User: The target is a hemerythrin-like domain-containing protein from a Rhodocyclaceae bacterium: MSASSTPTDRDALRRGIANLDDQHAQIASLAREAEYLARAGYTPALHRLLNELSLRLKEHFDDEEALLEALDYEQLAHHSEAHLALIENLAELLMGVTRGAAAALDVQRFISSQLTAHFLSGDAAVDSFFQRVLHHT

My starting nanobody is: QVKLQESGGGLVQPGESLTLSCAVSVRLLHKLNLGWYRQAPGKQREMVASISGDGSTDYLDSVKGRFTVSRDNTKNTVKLQMNSLKPEDTAIYYCNANLNVVGVNFDYWGQGTQVTVSS

Structure prediction before any mutation:
């Protein structure tokens, strides 16, 4: 039974943010592997890896949004729209590649442009917010 | 911001039924453990019923068989069906949500709704 303790709540928050960072690292690793596999064209191995990337992204976005909502992040709705767009674009890419419509270059563009852009702009704002919450508490 | 809003309280006669409802304003309701607590005048708040994210339920012994808690994750609601009401069930009933995500724990409370069972 957990006691209501204020010190452990801040440590729990720091560990929770670190858990989100670990999820980012896992996604980055999958993205790098997907870019490498795409050099050989679209294969069943690449397809399986992109499906795993999709699952990891959904899990990460669910966890991140839940924590941001609980912390009353004011830009959550806008941030969530960006997450949905990424997931939908990846799903469309997977459907197009399954039908043979997309090329390996489309995979590389998704990762280098869309996914990276989200990490540079969206996640930077969230990281700044998390730092303010940690220092303010 | 996570907000809880109760409804459905009122005045009833012994043996009658009431359904309490709680609207939960959160995107990822499935991550919440939800429950109903009550507080009678001069008494401590006590858990009446709880329902976890996986659907597991627990009940205060004195309400088992009379009360049923349920959740509808598509409508973001939790309900308490209260049957065979007794005067001792008179209390303010509070909706409670507990969120645990990535090891971080948050606890939320509604404003309460009055249930009065008269003789």
């Amino acid at each position: 039974m957990s006691a209501s303790s204020t010190p452990t709540d801040r440590d729990a928050l720091r560990r929770g943010i670190a858990n989100l960072d670990d999820q980012h690292a896992q996604i980055a690793s999958l993205a790098r592997e997907a870019e490498y596999l795409a050099r050989a064209g679209y294969t069943p191995a690449l397809h399986r890896l992109l499906n795993e990337l999709s699952l990891r992204l959904k899990e990460h976005f669910d966890d991140e949004e839940a924590l941001l909502e609980a912390l009353d992040y004011e830009q959550l709705a806008h941030h969530s729209e960006a997450h949905l767009a990424l997931i939908e674009n990846l799903a469309e890419l997977l459907m197009g590649v399954t039908r043979g419509a997309a090329a390996a270059l489309d995979v590389q563009r998704f990762i280098s442009s869309q996914l990276t852009a989200h990490f540079l702009s969206g996640d930077a704002a969230v990281d700044s917010f998390f730092q303010r919450v940690l220092h303010h508490t | 911001q996570v907000k809880l809003q109760e409804s459905g309280g009122g005045l009833v006669q012994p043996g009658e039924s009431l359904t309490l409802s709680c609207a939960v304003s959160v995107r990822l309701l499935h991550k919440l453990n939800l429950g109903w607590y009550r507080q009678a005048p001069g008494k401590q708040r006590e858990m009446v019923a709880s329902i976890s994210g996986d659907g597991s339920t627990d009940y205060l012994d004195s309400v088992k068989g009379r009360f049923t808690v349920s959740r509808d994750n598509t409508k973001n609601t939790v309900k308490l069906q209260m049957n065979s009401l007794k005067p001792e069930d008179t209390a303010i009933y509070y909706c409670n949500a507990n969120l645990n995500v990535v090891g971080v724990n948050f606890d939320y409370w509604g404003q309460g709704t009055q249930v009065t069972v008269s003789s």

Where does it sit?

Expert: Mainly on helices, spanning target L13 to L20 and D62 to L76, where leucines and alanines lie beside acidic residues. Numbering is sequential along each chain, with no antibody scheme. All structures and binding effects here are computed and await experimental confirmation.

User: Binder F106, in CDR3, rests against target L67, A70 and L71. Is binding worse or better with F106L?

Expert: Worse, by prediction. This candidate has no reliable pose; leucine may cover that hydrophobic patch less well. The starting design remains the incumbent, the best so far.

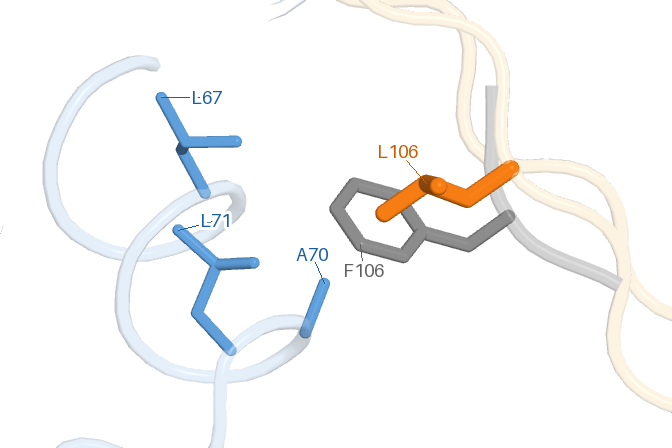
F106L beside target L67, A70 and L71, with the old side chain gray, the new one orange and target residues blue. Here and below, any dashes link polar atoms that lie close in one sampled model; the discussion ignores those that don't recur across predictions.

User: In CDR1, K31 touches target D62 and A66 and forms a salt bridge with D63. How do you rate K31Y?

Expert: Harmful, most likely. The modelled placement becomes uncertain, plausibly because tyrosine removes a positive charge facing two aspartates.

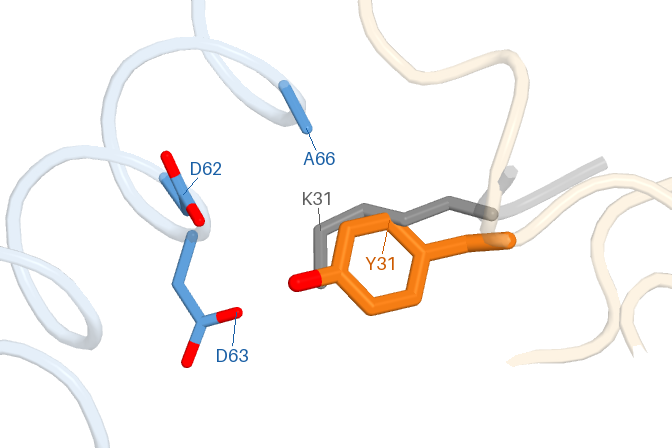
K31Y, overlaid on the earlier pose, near target D62, D63 and A66.

User: In CDR3, V101 contacts target D63, A66 and L67; V102 meets target G16, N19, L20 and D63; and Y108 grazes target A70. Do V101I, V102A and Y108E together favour binding?

Expert: They strongly disfavour predicted binding, leaving no dependable pose. Lost packing or added negative charge could contribute, but no single substitution can be blamed.

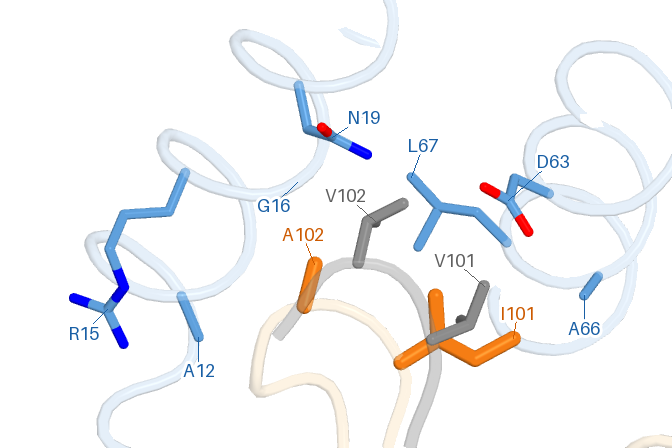
V101I and V102A near target G16, N19, D63 and L67.

User: Would I regret ordering V102L alone, enlarging that valine beside target G16 and L20?

Expert: No, predicted binding improves, making this the incumbent. Leucine keeps target N19, L20 and D63 but loses G16, and probably fills the space between helices better. Binder K31 adds a salt bridge to target D62, binder Q1 settles against target D72, and binder V101 leaves target A66.

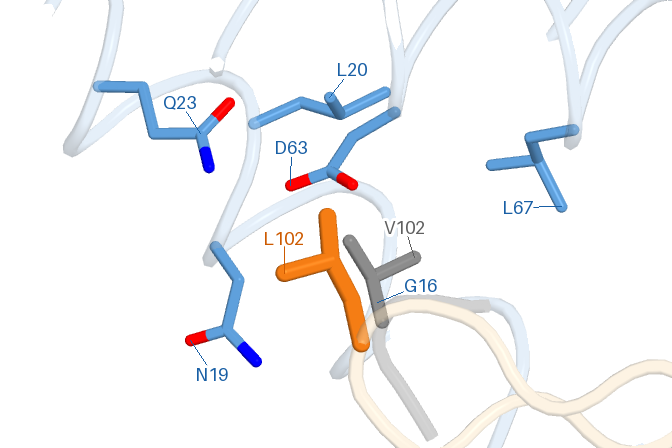
V102L among target N19, L20, Q23 and D63.

User: CDR3's L99 only brushes target A66 and A70. Is L99F worse or better?

Expert: Much worse in the prediction, with no trustworthy pose. The ring may crowd the helix or distort the binder's loop.

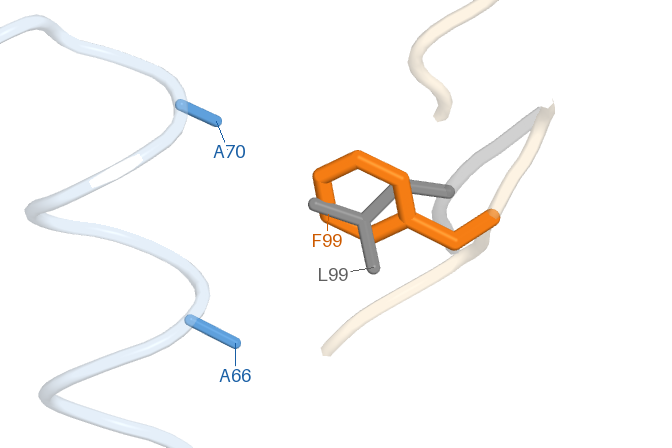
L99F beside target A66 and A70.

User: D58, in CDR2, makes no lasting target contact. Rate D58N.

Expert: Most likely neutral for predicted binding, so the incumbent stays. Asparagine also lacks steady contact, which probably explains the tolerance, although binder Q1 loses its packing against target D72.

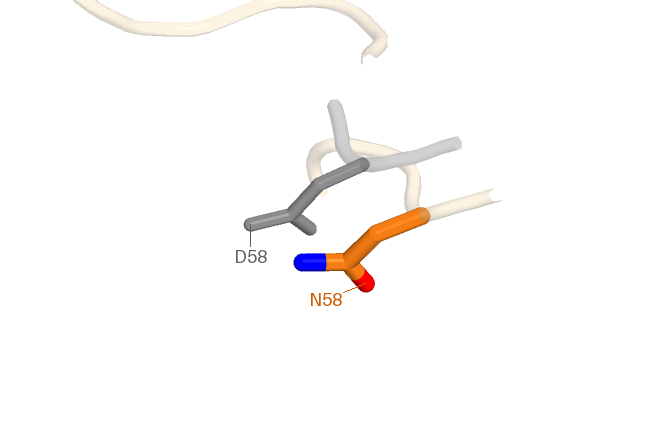
D58N, with no target residue close enough to draw.

User: Binder L102 lies against target N19, L20 and D63. Does L102S favour or disfavour binding?

Expert: It is predicted to disfavour binding sharply. No convincing pose emerges; serine is presumably too small and polar to cover target L20.

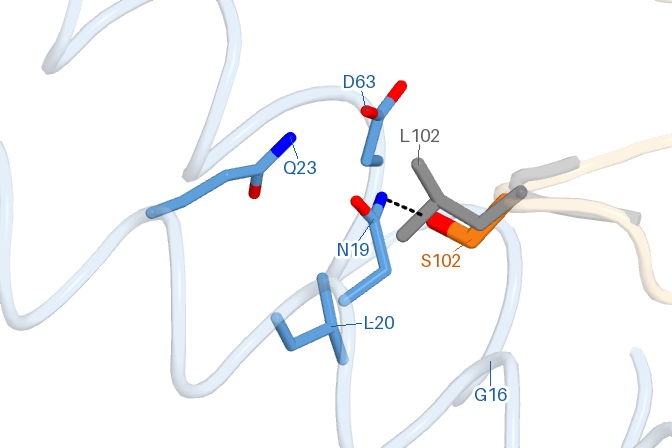
L102S near target N19, L20 and D63.

User: Would I regret L102N at that same spot?

Expert: Probably; computed binding gets far worse, and the pose is again uncertain. Asparagine is nearer leucine's size, suggesting that hydrophobic character matters here.

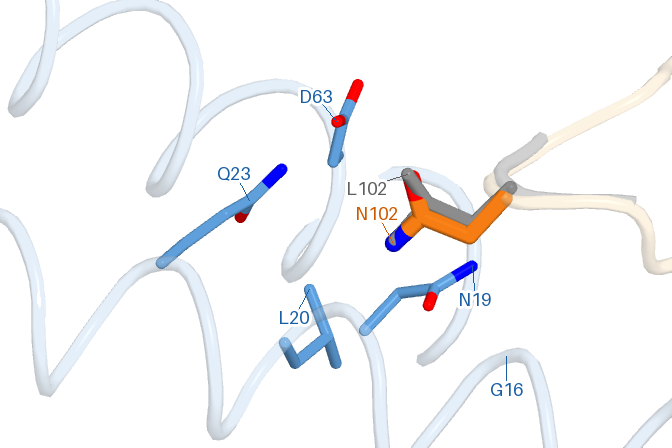
L102N near target N19, L20 and D63.

User: Binder Y108 now skims target S4, S5 and A70. Is Y108H worse or better?

Expert: Far worse, as modelled, with no settled placement. Such light contacts do not explain so large a loss.

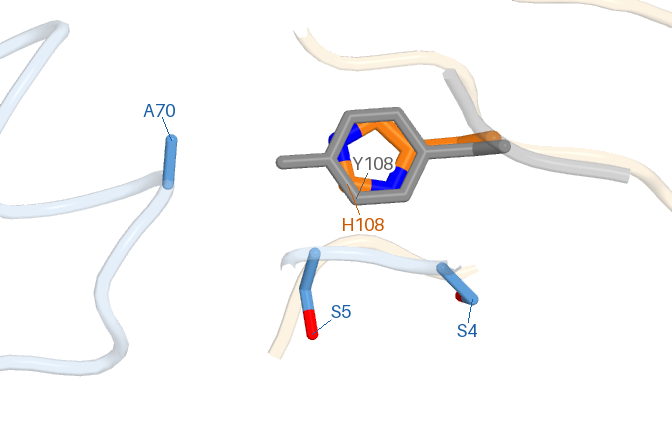
Y108H beside target S4, S5 and A70.

User: CDR1's L29 and L32 lack steady target contacts, while binder L102 meets target N19, L20 and D63. Rate L29F, L32Y and L102V together.

Expert: Neutral is the prediction, so none carries forward. F29 makes no steady contact, Y32 grazes target E69, and V102 regains target G16 and adds a backbone hydrogen bond to N19. Binder K31 loses target D63 and A66. Opposing effects may cancel, since valine was already the poorer choice at 102.

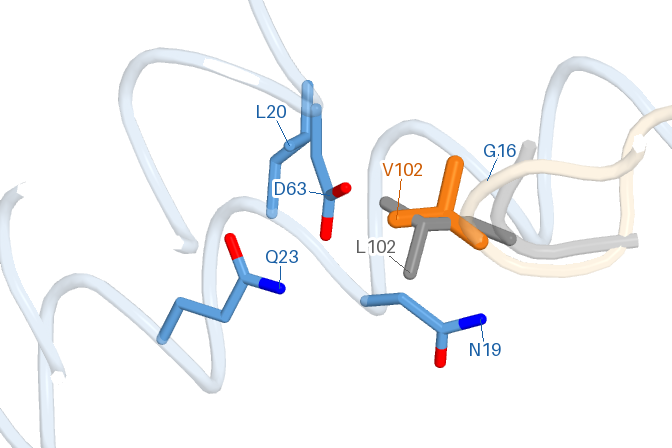
L102V among target G16, N19, L20 and D63.

User: Binder F106 still covers target L67, A70 and L71. With L102 present, does F106L favour binding?

Expert: It heavily disfavours predicted binding, and the candidate cannot be placed reliably. L102 apparently does not compensate for losing the ring.

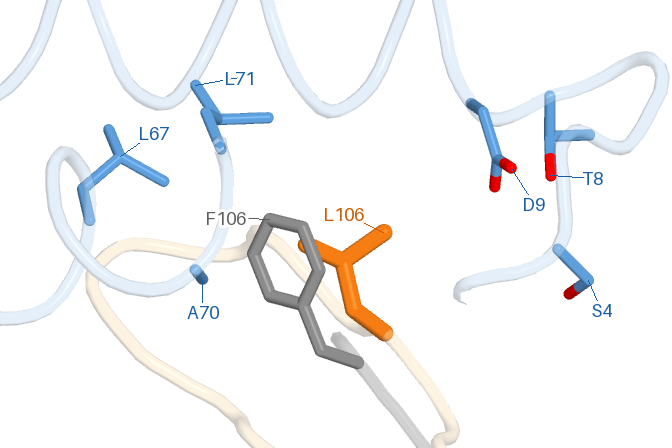
F106L near target L67, A70 and L71.

User: Would I regret L32Y alone, replacing that CDR1 leucine with no steady target contact?

Expert: No, predicted binding improves greatly, and this becomes the incumbent. Y32 only brushes target E69. Binder L99 gains packing on target A66, while the K31 salt bridge to target D62 and Q1 packing on target D72 disappear. These contacts hardly explain the gain; tyrosine might support the loops' shape.

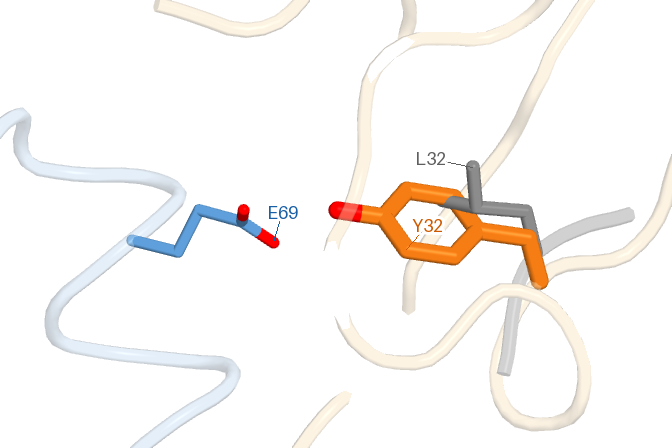
L32Y beside target E69.

User: Binder V26 grazes target E69, binder L29 has no steady partner, and binder F106 covers target L67, A70 and L71. Is binding worse or better with V26A, L29I and F106L?

Expert: Better, by prediction, and all three enter the incumbent. A26 still grazes target E69, I29 remains unengaged, and L106 meets target A66 and A70. Target E69 gains a backbone-to-backbone hydrogen bond with binder Q1 and packing from binder V2. Binder K31 switches its salt bridge from target D63 to D62.

F106L hurt twice alone, so its surroundings seem to matter. Y32 or the accompanying substitutions may allow a shifted fit, but none can be credited individually.

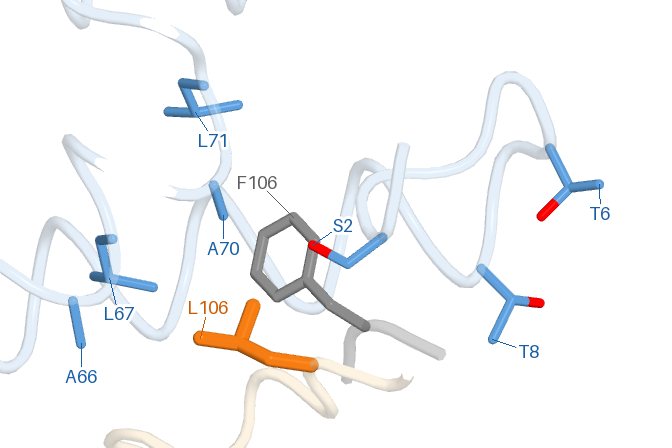
F106L among target A66, L67, A70 and L71.

User: Binder V101 sits against target D63 and L67. Rate V101A.

Expert: Very harmful, the prediction suggests, with no credible pose. Alanine is probably too short to reach target L67.

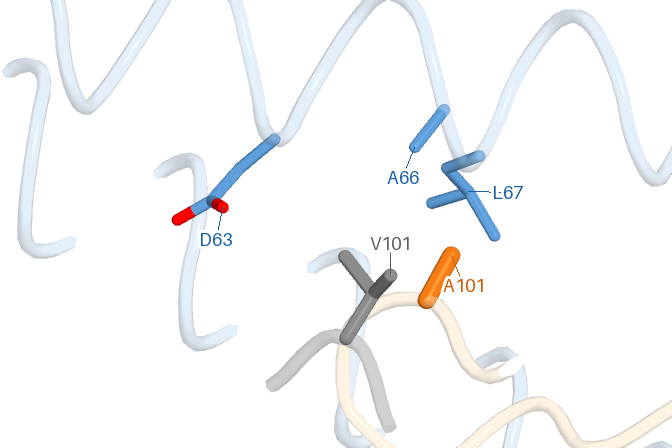
V101A near target D63, A66 and L67.

User: In CDR3, N105 has no steady contact, L106 meets target A66 and A70, and D107 skims target S2. Do N105S, L106F and D107K favour binding?

Expert: They disfavour it in the model. S105 stays unengaged, K107 skims target S2, and F106 covers target L67, A70 and L71 again. Binder Q1 loses backbone hydrogen bonds with target E69 and D72, and binder K31 returns to target D63. The shifted fit may be undone, though no one substitution is isolated.

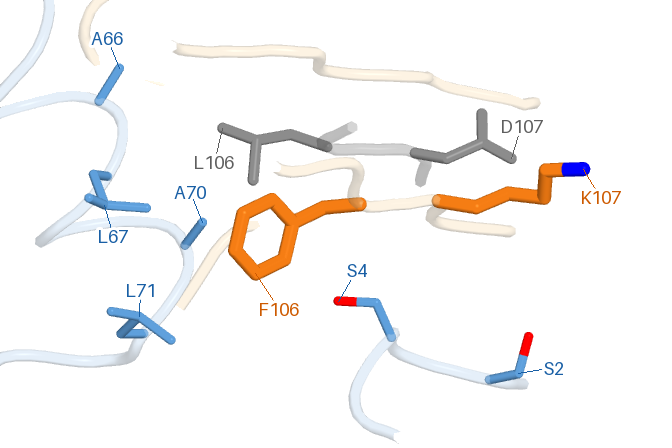
L106F and D107K near target S2, L67, A70 and L71.

User: Would I regret L106A, trimming the leucine on target A66 and A70?

Expert: Probably; expected binding falls steeply. Alanine merely grazes target P7, binder Q1 loses its bond to target E69, and binder K31 trades target D62 for D63. This position seems to need more hydrophobic bulk.

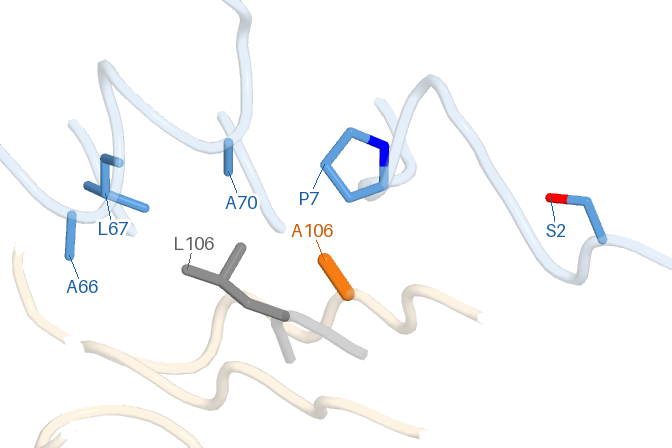
L106A near target P7, A66 and A70.

User: Binder Y108 now rests on target S2. Is Y108F worse or better?

Expert: Far worse, as predicted. Phenylalanine moves onto target A70, binder V101 loses target L67, and binder Q1 loses its bond to target E69. Since histidine also fares badly, tyrosine's ring and hydroxyl may together position the loop.

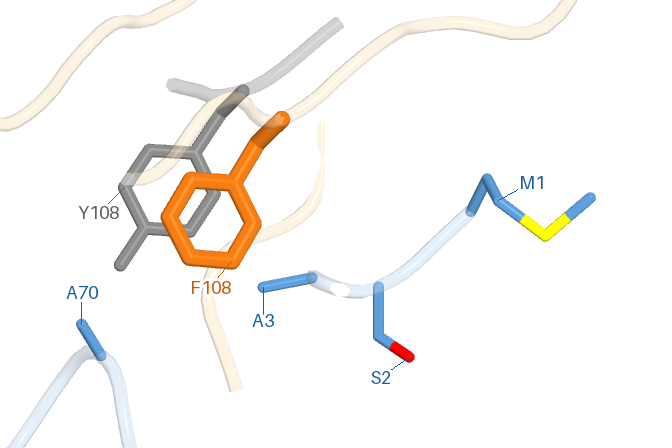
Y108F near target S2 and A70.

User: Which candidate is best overall?

Expert: The incumbent with V26A, L29I, L32Y, V102L and F106L, predicted to bind far better than the start, with a confidently modelled interface: QVKLQESGGGLVQPGESLTLSCAVSARLIHKYNLGWYRQAPGKQREMVASISGDGSTDYLDSVKGRFTVSRDNTKNTVKLQMNSLKPEDTAIYYCNANLNVLGVNLDYWGQGTQVTVSS

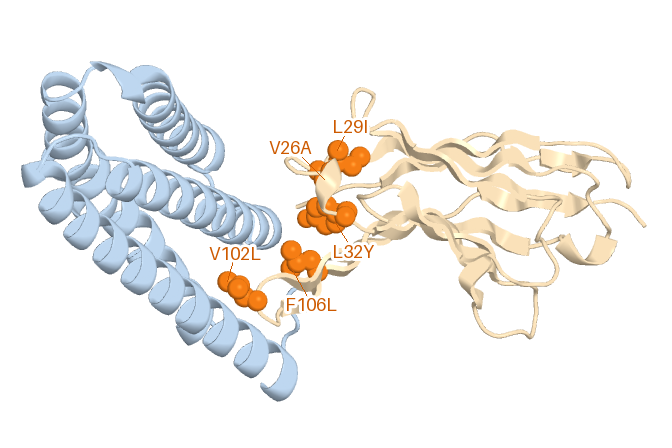
The final complex, with the target pale blue, the binder pale orange and substituted side chains as orange spheres.

User: What does this target want from a binder?

Expert: The predictions favour a hydrophobic CDR3: V101 on target D63 and L67, L102 on target N19, L20, Q23 and D63, and the unvaried V104 on target L13 and L67. Binder position 106 needs a sizeable nonpolar side chain over target A70, with leucine succeeding only alongside the CDR1 substitutions.

Along the acidic stretch, they favour a positive K31 near target D62 or D63, and backbone hydrogen bonds from binder Q1 and R27 to target E69. Tyrosine is preferred at binder positions 32 and 108, despite sparse contacts.

They argue against polar residues at binder position 102, alanine at 101 or 106, phenylalanine at 99, tyrosine at 31, and replacing Y108.